Mutating a minibinder against a Lactonifactor longoviformis protein

The target was a cysteine-rich domain-containing protein from Lactonifactor longoviformis, or possibly one domain of it.

Target sequence: MKILFASGCALRNYKPELVNRMTSFLTEAGIIDGTYEICCKSGQTIDEETILIDCCPGCSYKFEIYPNVKVVSLWKVLLNSDFPFPNYNGRMMTIHDTCHARKRNSTEMQDTARELCGRMNITLIEPLKTRDETPCCGGCAKDYETRKKMAIHRAGQLPVKDVVLYCTGCTRSFSITETVPHHLLDLLFEEETDGLTVIR

Starting binder sequence: NSDEDRRFEFLRSSIASLFFRMINAKDSSGQRRAALERYRAIDRELEEAERNASSPERRRRYRRFRRRLRYLFLIFALIREQQRKKRQ

Predicted starting complex, target first:
Amino acid sequence: MKILFASGCALRNYKPELVNRMTSFLTEAGIIDGTYEICCKSGQTIDEETILIDCCPGCSYKFEIYPNVKVVSLWKVLLNSDFPFPNYNGRMMTIHDTCHARKRNSTEMQDTARELCGRMNITLIEPLKTRDETPCCGGCAKDYETRKKMAIHRAGQLPVKDVVLYCTGCTRSFSITETVPHHLLDLLFEEETDGLTVIR
Amino acid sequence: NSDEDRRFEFLRSSIASLFFRMINAKDSSGQRRAALERYRAIDRELEEAERNASSPERRRRYRRFRRRLRYLFLIFALIREQQRKKRQ
């Protein structure tokens, strides 16, 4: 049996250097045997008994169809590890819950994101519409004008400009608004979120 | 020495057996208690082996193995909890 880190292709394309830094932590801690770099959309099977540690909200349900594969959240693994969490000194941010959280295991994914923020000493100011009531940010819309309108509408509902995100699609949508997006992976490594990289 | 290396391989095999059982067993309170007790027993043996290691090199090997055992047990507990919640 192998334990592999599966970051997903979206994060690998976004910031391969941060994916590599996370891989180094997990390897040195003795948590993983390696990485799984094959895209979840490839349809390629996994024949060996495998545990995938994932962090992409859109990937995990595709891996679950393989009978030899178990999936566990990177975020939950980190919360129960010796990861050197940064301290944001009570900095106020809001949060936007991805529509992928509603499709998968919404309460657990939503809770875990908030627990990470607490662990990093971020003061979360919840939007009025939150969790399963969260309006779509436009990340799944086919055309740019619809995406833009939805993103601006949601941004106007947020209590502060700094918004925590755990989906690259949401990061792309908020990057065209007046908000300051913060992807969880970036926060973990004290990096600024680069919205221009994810717009492609 | 060869006796210490045999003990290490026995402990490695015991850990693999524990996790194989955790994957294939139905999740019940009795099986969870048995798994936790088995985990604690293996960890106590590793702690003793670490304390009595014949060299600093072997002591570090046991310490790393205890860390891996802890994370493997944690990961299986997380997988079980996620599966329970998804059945909603």

All structures and effects on binding were computed from a prediction model's assessment of the interface, and none was measured.

The first candidate carried Lys85→Arg in the binder's third helix, where lysine lay against target Glu108 and near the like charge of target Lys76. The mutation was predicted to be neutral. Arginine kept the Glu108 contact and avoided Lys76 to no evident advantage, so the starting design remained the baseline, the best design so far.

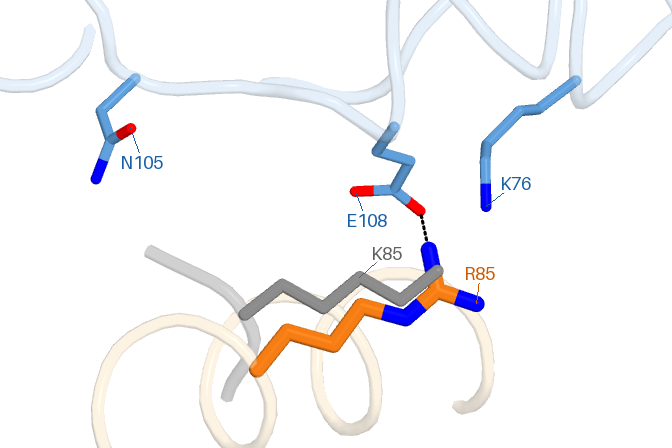
Lys85→Arg near target Lys76, Asn105 and Glu108, with the old side chain gray, the new one orange and target residues blue. Throughout, dashed lines are the polar contacts of just the one model drawn; the text follows the consensus of the predictions, so the two can differ.

The next candidate combined Arg68→His, Leu78→Asn and Gln83→Met in the same helix. Arg68 had formed a salt bridge with target Asp33 and a hydrogen bond to the target backbone at Gly30. Leu78 had rested on target Val72, Lys76 and Val77, while Gln83 grazed target Lys70. The combination was predicted to be strongly deleterious and was discarded. The binder could not be placed reliably. Putting polar asparagine against two valines was a plausible cause, though the three effects could not be separated.

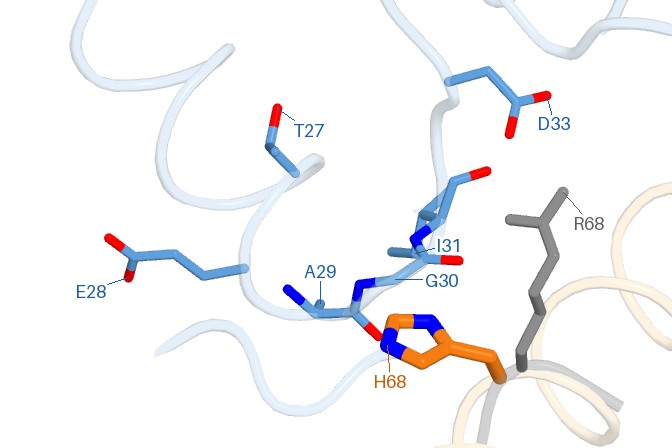
Arg68→His, overlaid on the baseline pose, near target Gly30, Ile31 and Asp33.

Arg70→Tyr replaced a third-helix residue that paired with target Asp82. It was predicted to be beneficial and entered the baseline. Tyrosine hydrogen-bonded to the backbone of target Asn80, while binder Tyr71 lost its bond to the backbone of target Asp82. An exposed salt bridge may have been worth little in competition with water, but the contacts did not clearly explain the gain.

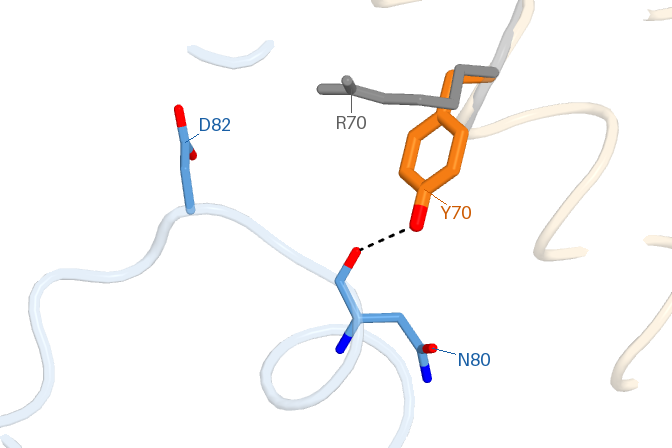
Arg70→Tyr beside target Asn80 and Asp82.

Asn24→His altered a first-helix position with no lasting target contact. The prediction was neutral, and the baseline stood. Histidine found no steady partner either.

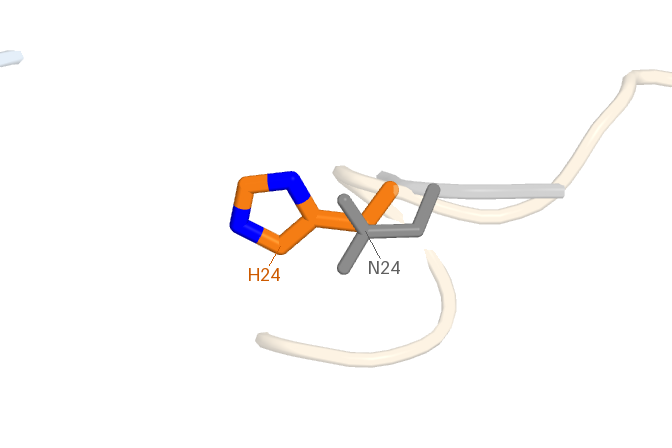
Asn24→His, with no target residue near enough to draw.

Tyr70→Asn and Gln82→Ile together changed two third-helix residues that hydrogen-bonded to the target backbone, at Asn80 and Val71 respectively. Predicted to be strongly deleterious, the pair was dropped. No dependable model of the complex emerged. Isoleucine's side chain cannot form hydrogen bonds, and asparagine lacks tyrosine's reach, so either mutation could have contributed.

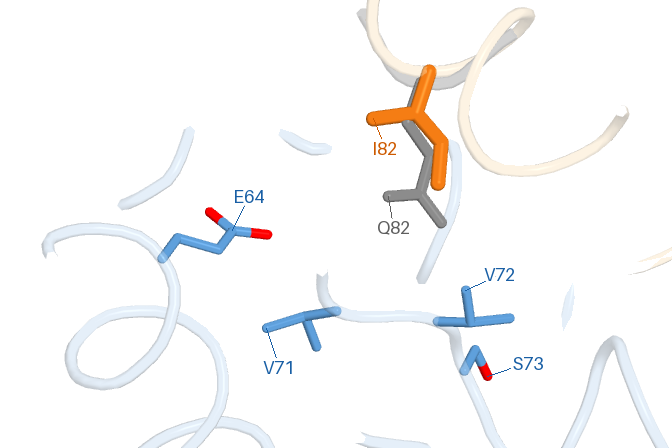
Gln82→Ile near target Glu64, Val71, Val72 and Ser73.

Another third-helix candidate joined Leu74→Tyr, Leu78→Met and Lys85→Ala. In the baseline, Leu74 touched target Asn80, Leu78 lay on target Val72 and Lys76, and Lys85, still near that target lysine, formed a salt bridge with target Glu108. The predicted effect was strongly deleterious, and none was kept. The binding geometry became uncertain. Crowding by tyrosine, a poorer fit of flexible methionine and the loss of a charge pair were all possible reasons.

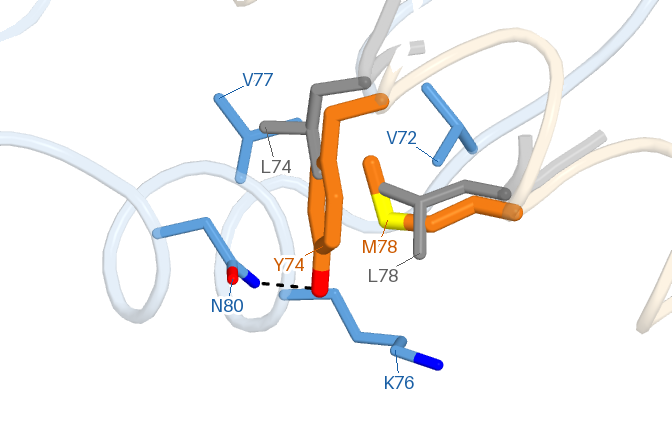
Leu78→Met and Leu74→Tyr near target Val72, Lys76, Val77 and Asn80.

Phe19→Leu was paired with Gln83→Glu. Phe19, in the first helix, had no persistent target contact, and Gln83 only brushed target Lys70. This candidate was predicted to be beneficial, and both mutations were carried forward. Glu83 formed a salt bridge with Lys70, on a target strand, while Leu19 made no steady contact. Charge complementarity was the likelier explanation, although neither mutation was tested alone.

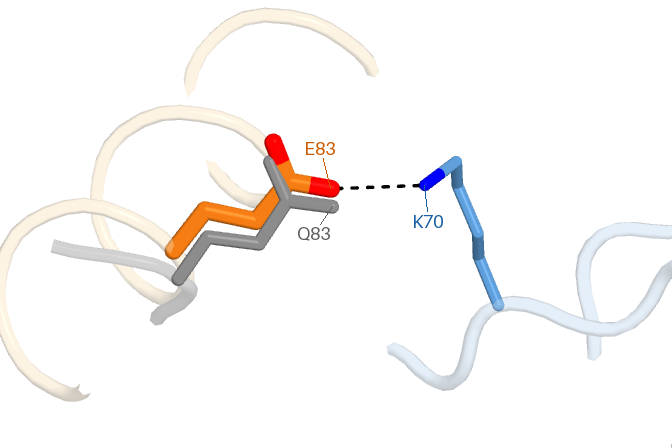
Gln83→Glu beside target Lys70.

Ile75→Leu reshaped a third-helix side chain seated on the target's strand residues Ile3 and Ile51. It was predicted to be neutral and was not adopted. Leucine kept Ile3 and exchanged Ile51 for target Ile53. Binder Phe20 gained contacts with target Met1, Glu49 and Asn68, while binder Arg67 left target Ala29 and binder Arg68 and Tyr70 lost their bonds to the target backbone. This hydrophobic patch seemed to accept either isomer, with gains and losses elsewhere perhaps cancelling.

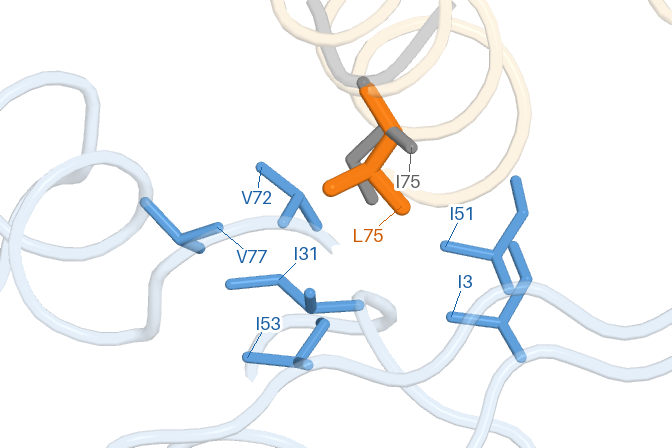
Ile75→Leu among target residues including Ile3, Ile51 and Ile53.

Tyr71→Leu, one helical turn away, replaced a ring lying against the target's loop residues Ile31 and Ser81. This single mutation was predicted to be strongly deleterious, so tyrosine stayed. Leucine reached only Ile31, and the contacts of binder Arg67 with target Ala29 and binder Tyr70 with target Asn80 disappeared. The long aromatic side chain probably spanned the two loops in a way that leucine could not.

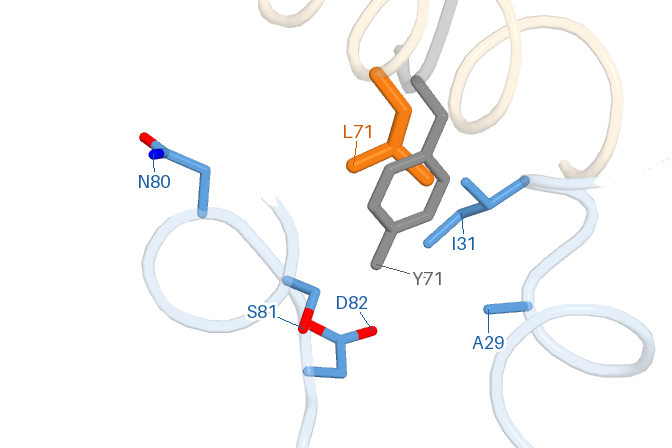
Tyr71→Leu near target Ala29, Ile31, Asn80, Ser81 and Asp82.

Asn24→His was then tried on the current baseline, where the asparagine still lacked a stable target partner. Once again it was predicted to be neutral and was left out. Histidine likewise stayed disengaged from the target.

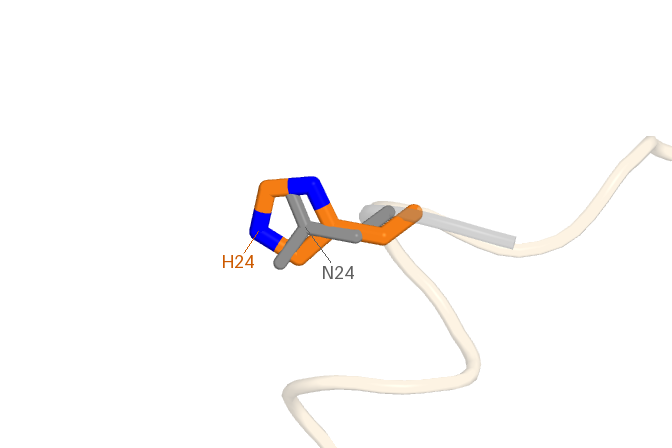
Asn24→His, with no target residue within drawing range.

Tyr70→His, Phe76→Met and Lys86→Gly came together in the third helix. Tyr70 had bonded to the backbone of target Asn80, Phe76 had leaned on target Ile51, and Lys86 had paired with target Glu64. The set was predicted to be strongly deleterious and was rejected. Histidine and methionine only skimmed those partners, and glycine lost the salt bridge. Binder Ile23 and Leu72 picked up target Met1 and Ile3 respectively, while binder Arg67 left target Ala29. Loosening several contacts at once probably explained the result, with each mutation's share unknown.

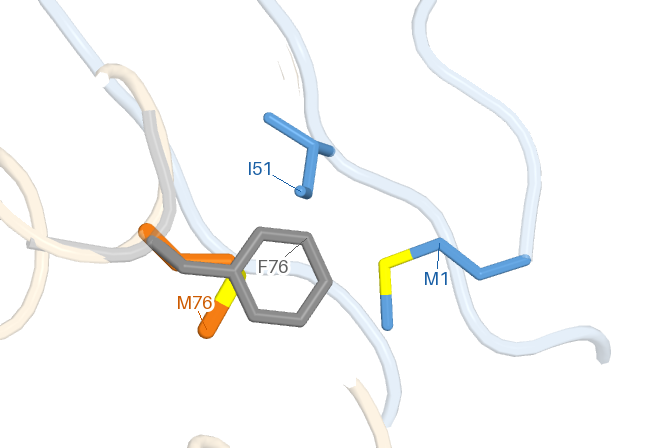
Phe76→Met beside target Met1 and Ile51.

Ser14→Leu enlarged a first-helix residue that had no regular contact with the target. Its predicted effect was neutral, leaving the baseline unchanged. Leucine made no lasting contact either, so its extra hydrophobic surface apparently went unused.

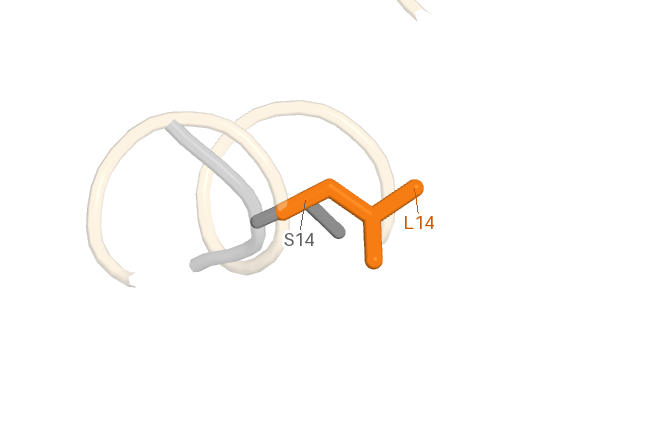
Ser14→Leu, with no target residue close enough to show.

Gln82→Thr shortened the side chain bonded to the backbone of target Val71. The mutation was predicted to be neutral and was not retained. Threonine instead touched and hydrogen-bonded to target Glu108, while a salt bridge between binder Arg67 and target Asp82 was lost. One polar partner seemed able to stand in for another.

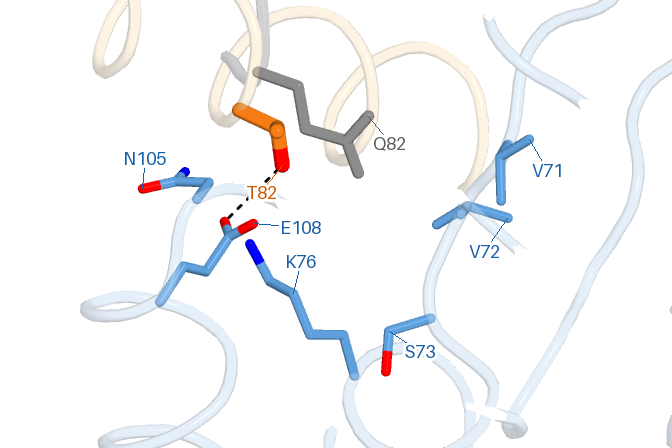
Gln82→Thr near target residues including Val71, Lys76 and Glu108.

Phe8→Leu, Leu74→Val and Lys85→Arg made up the next candidate. Phe8, in the first helix, had no steady target partner, Leu74 rested on target Asn80, and Lys85 by now only grazed target Glu108. Together they were predicted to be beneficial, and all three entered the baseline. Arg85 lay against Glu108 despite nearby target Lys76, Val74 scarcely reached Asn80, and Leu8 stayed out of contact. Binder Arg12 gained a salt bridge to target Asp33, and binder Phe20 settled on target Glu49 and Ile51, while binder Arg68 and Tyr70 lost their bonds to the target backbone. Since Lys85→Arg alone had been neutral on the starting design, closer engagement of the first helix may have mattered more, but no single mutation could be credited.

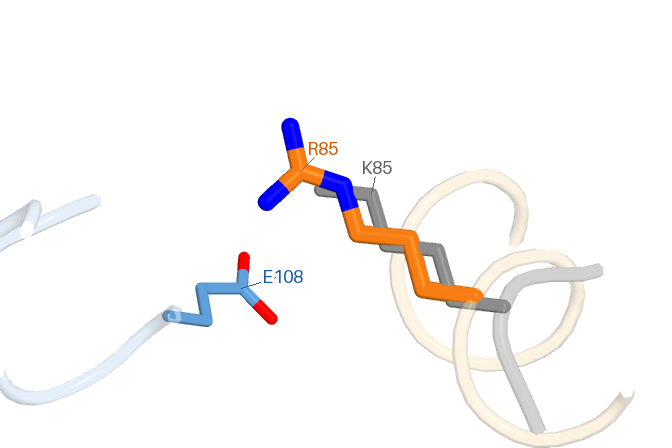
Lys85→Arg beside target Glu108.

Arg68→His, now on its own, replaced a residue that touched target Gly30 and formed a salt bridge with target Asp33. It was predicted to be deleterious, and arginine was kept. Histidine still touched Gly30 and hydrogen-bonded to both its backbone and Asp33. Being mostly uncharged, it probably could not replace arginine's attraction to the aspartate.

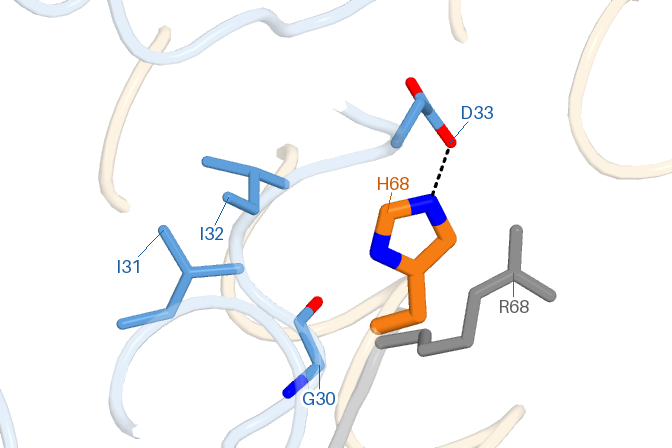
Arg68→His near target Gly30, Ile31, Ile32 and Asp33.

Arg7→Leu was combined with Ile79→Leu. Arg7, in the first helix, made no sustained target contact, whereas Ile79, in the third, sat against target Ile51, Lys70 and Val72. The pair was predicted to be neutral, and the baseline held. Leu7 found no partner and Leu79 kept the same neighbors, suggesting that either branched hydrophobic side chain fitted there.

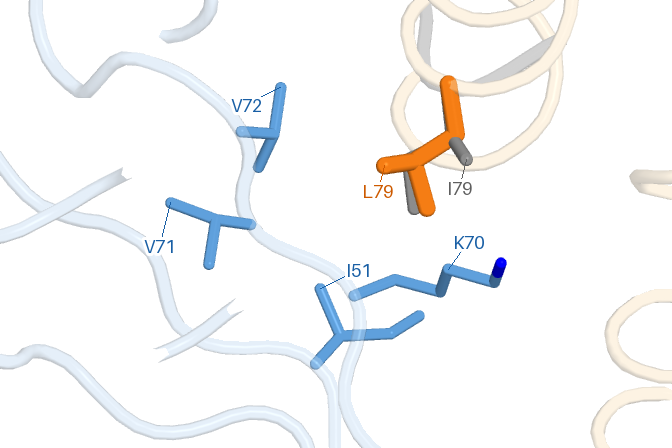
Ile79→Leu near target Ile51, Lys70, Val71 and Val72.

The best design overall carried Phe8→Leu, Phe19→Leu, Arg70→Tyr, Leu74→Val, Gln83→Glu and Lys85→Arg. Relative to the start, these were together predicted to be strongly beneficial, and the interface was modelled with confidence.

Final binder sequence: NSDEDRRLEFLRSSIASLLFRMINAKDSSGQRRAALERYRAIDRELEEAERNASSPERRRRYRRFRRRLYYLFVIFALIREQERRKRQ

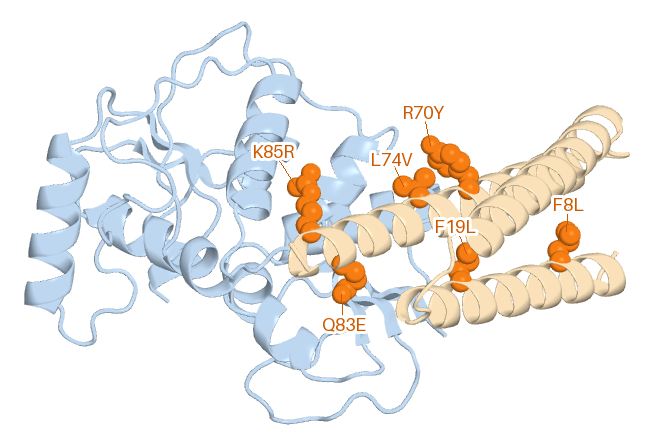
The whole final complex, with the target pale blue, the binder pale orange and side chains that differ from the start as orange spheres.

Against this target, the predictions favored a helix presenting a hydrophobic face. Binder Ile75, Phe76, Leu78 and Ile79 covered the patch around target Ile3, Ile51, Val72 and Val77, with leucine also tolerated at positions 75 and 79. The clearest single preference was for binder Tyr71, whose ring spanned target Ile31 and Ser81. Binder Phe20 and Ile23 added packing from the first helix.

Around that core, the favored design had complementary polar groups: binder Arg12 and Arg68 at target Asp33, binder Lys86 at target Glu64, binder Arg85 at target Glu108, and a hydrogen-bonding side chain at binder position 82. Binder Tyr70 and Glu83 arrived with predicted gains, although their new bonds were not among the final contacts. The predictions argued against leucine at binder position 71 and histidine at 68. Less certainly, because the evidence came from combined mutations, they disfavored replacing binder Leu78 or Phe76, shrinking Tyr70, or removing the polar side chains at 82, 85 and 86.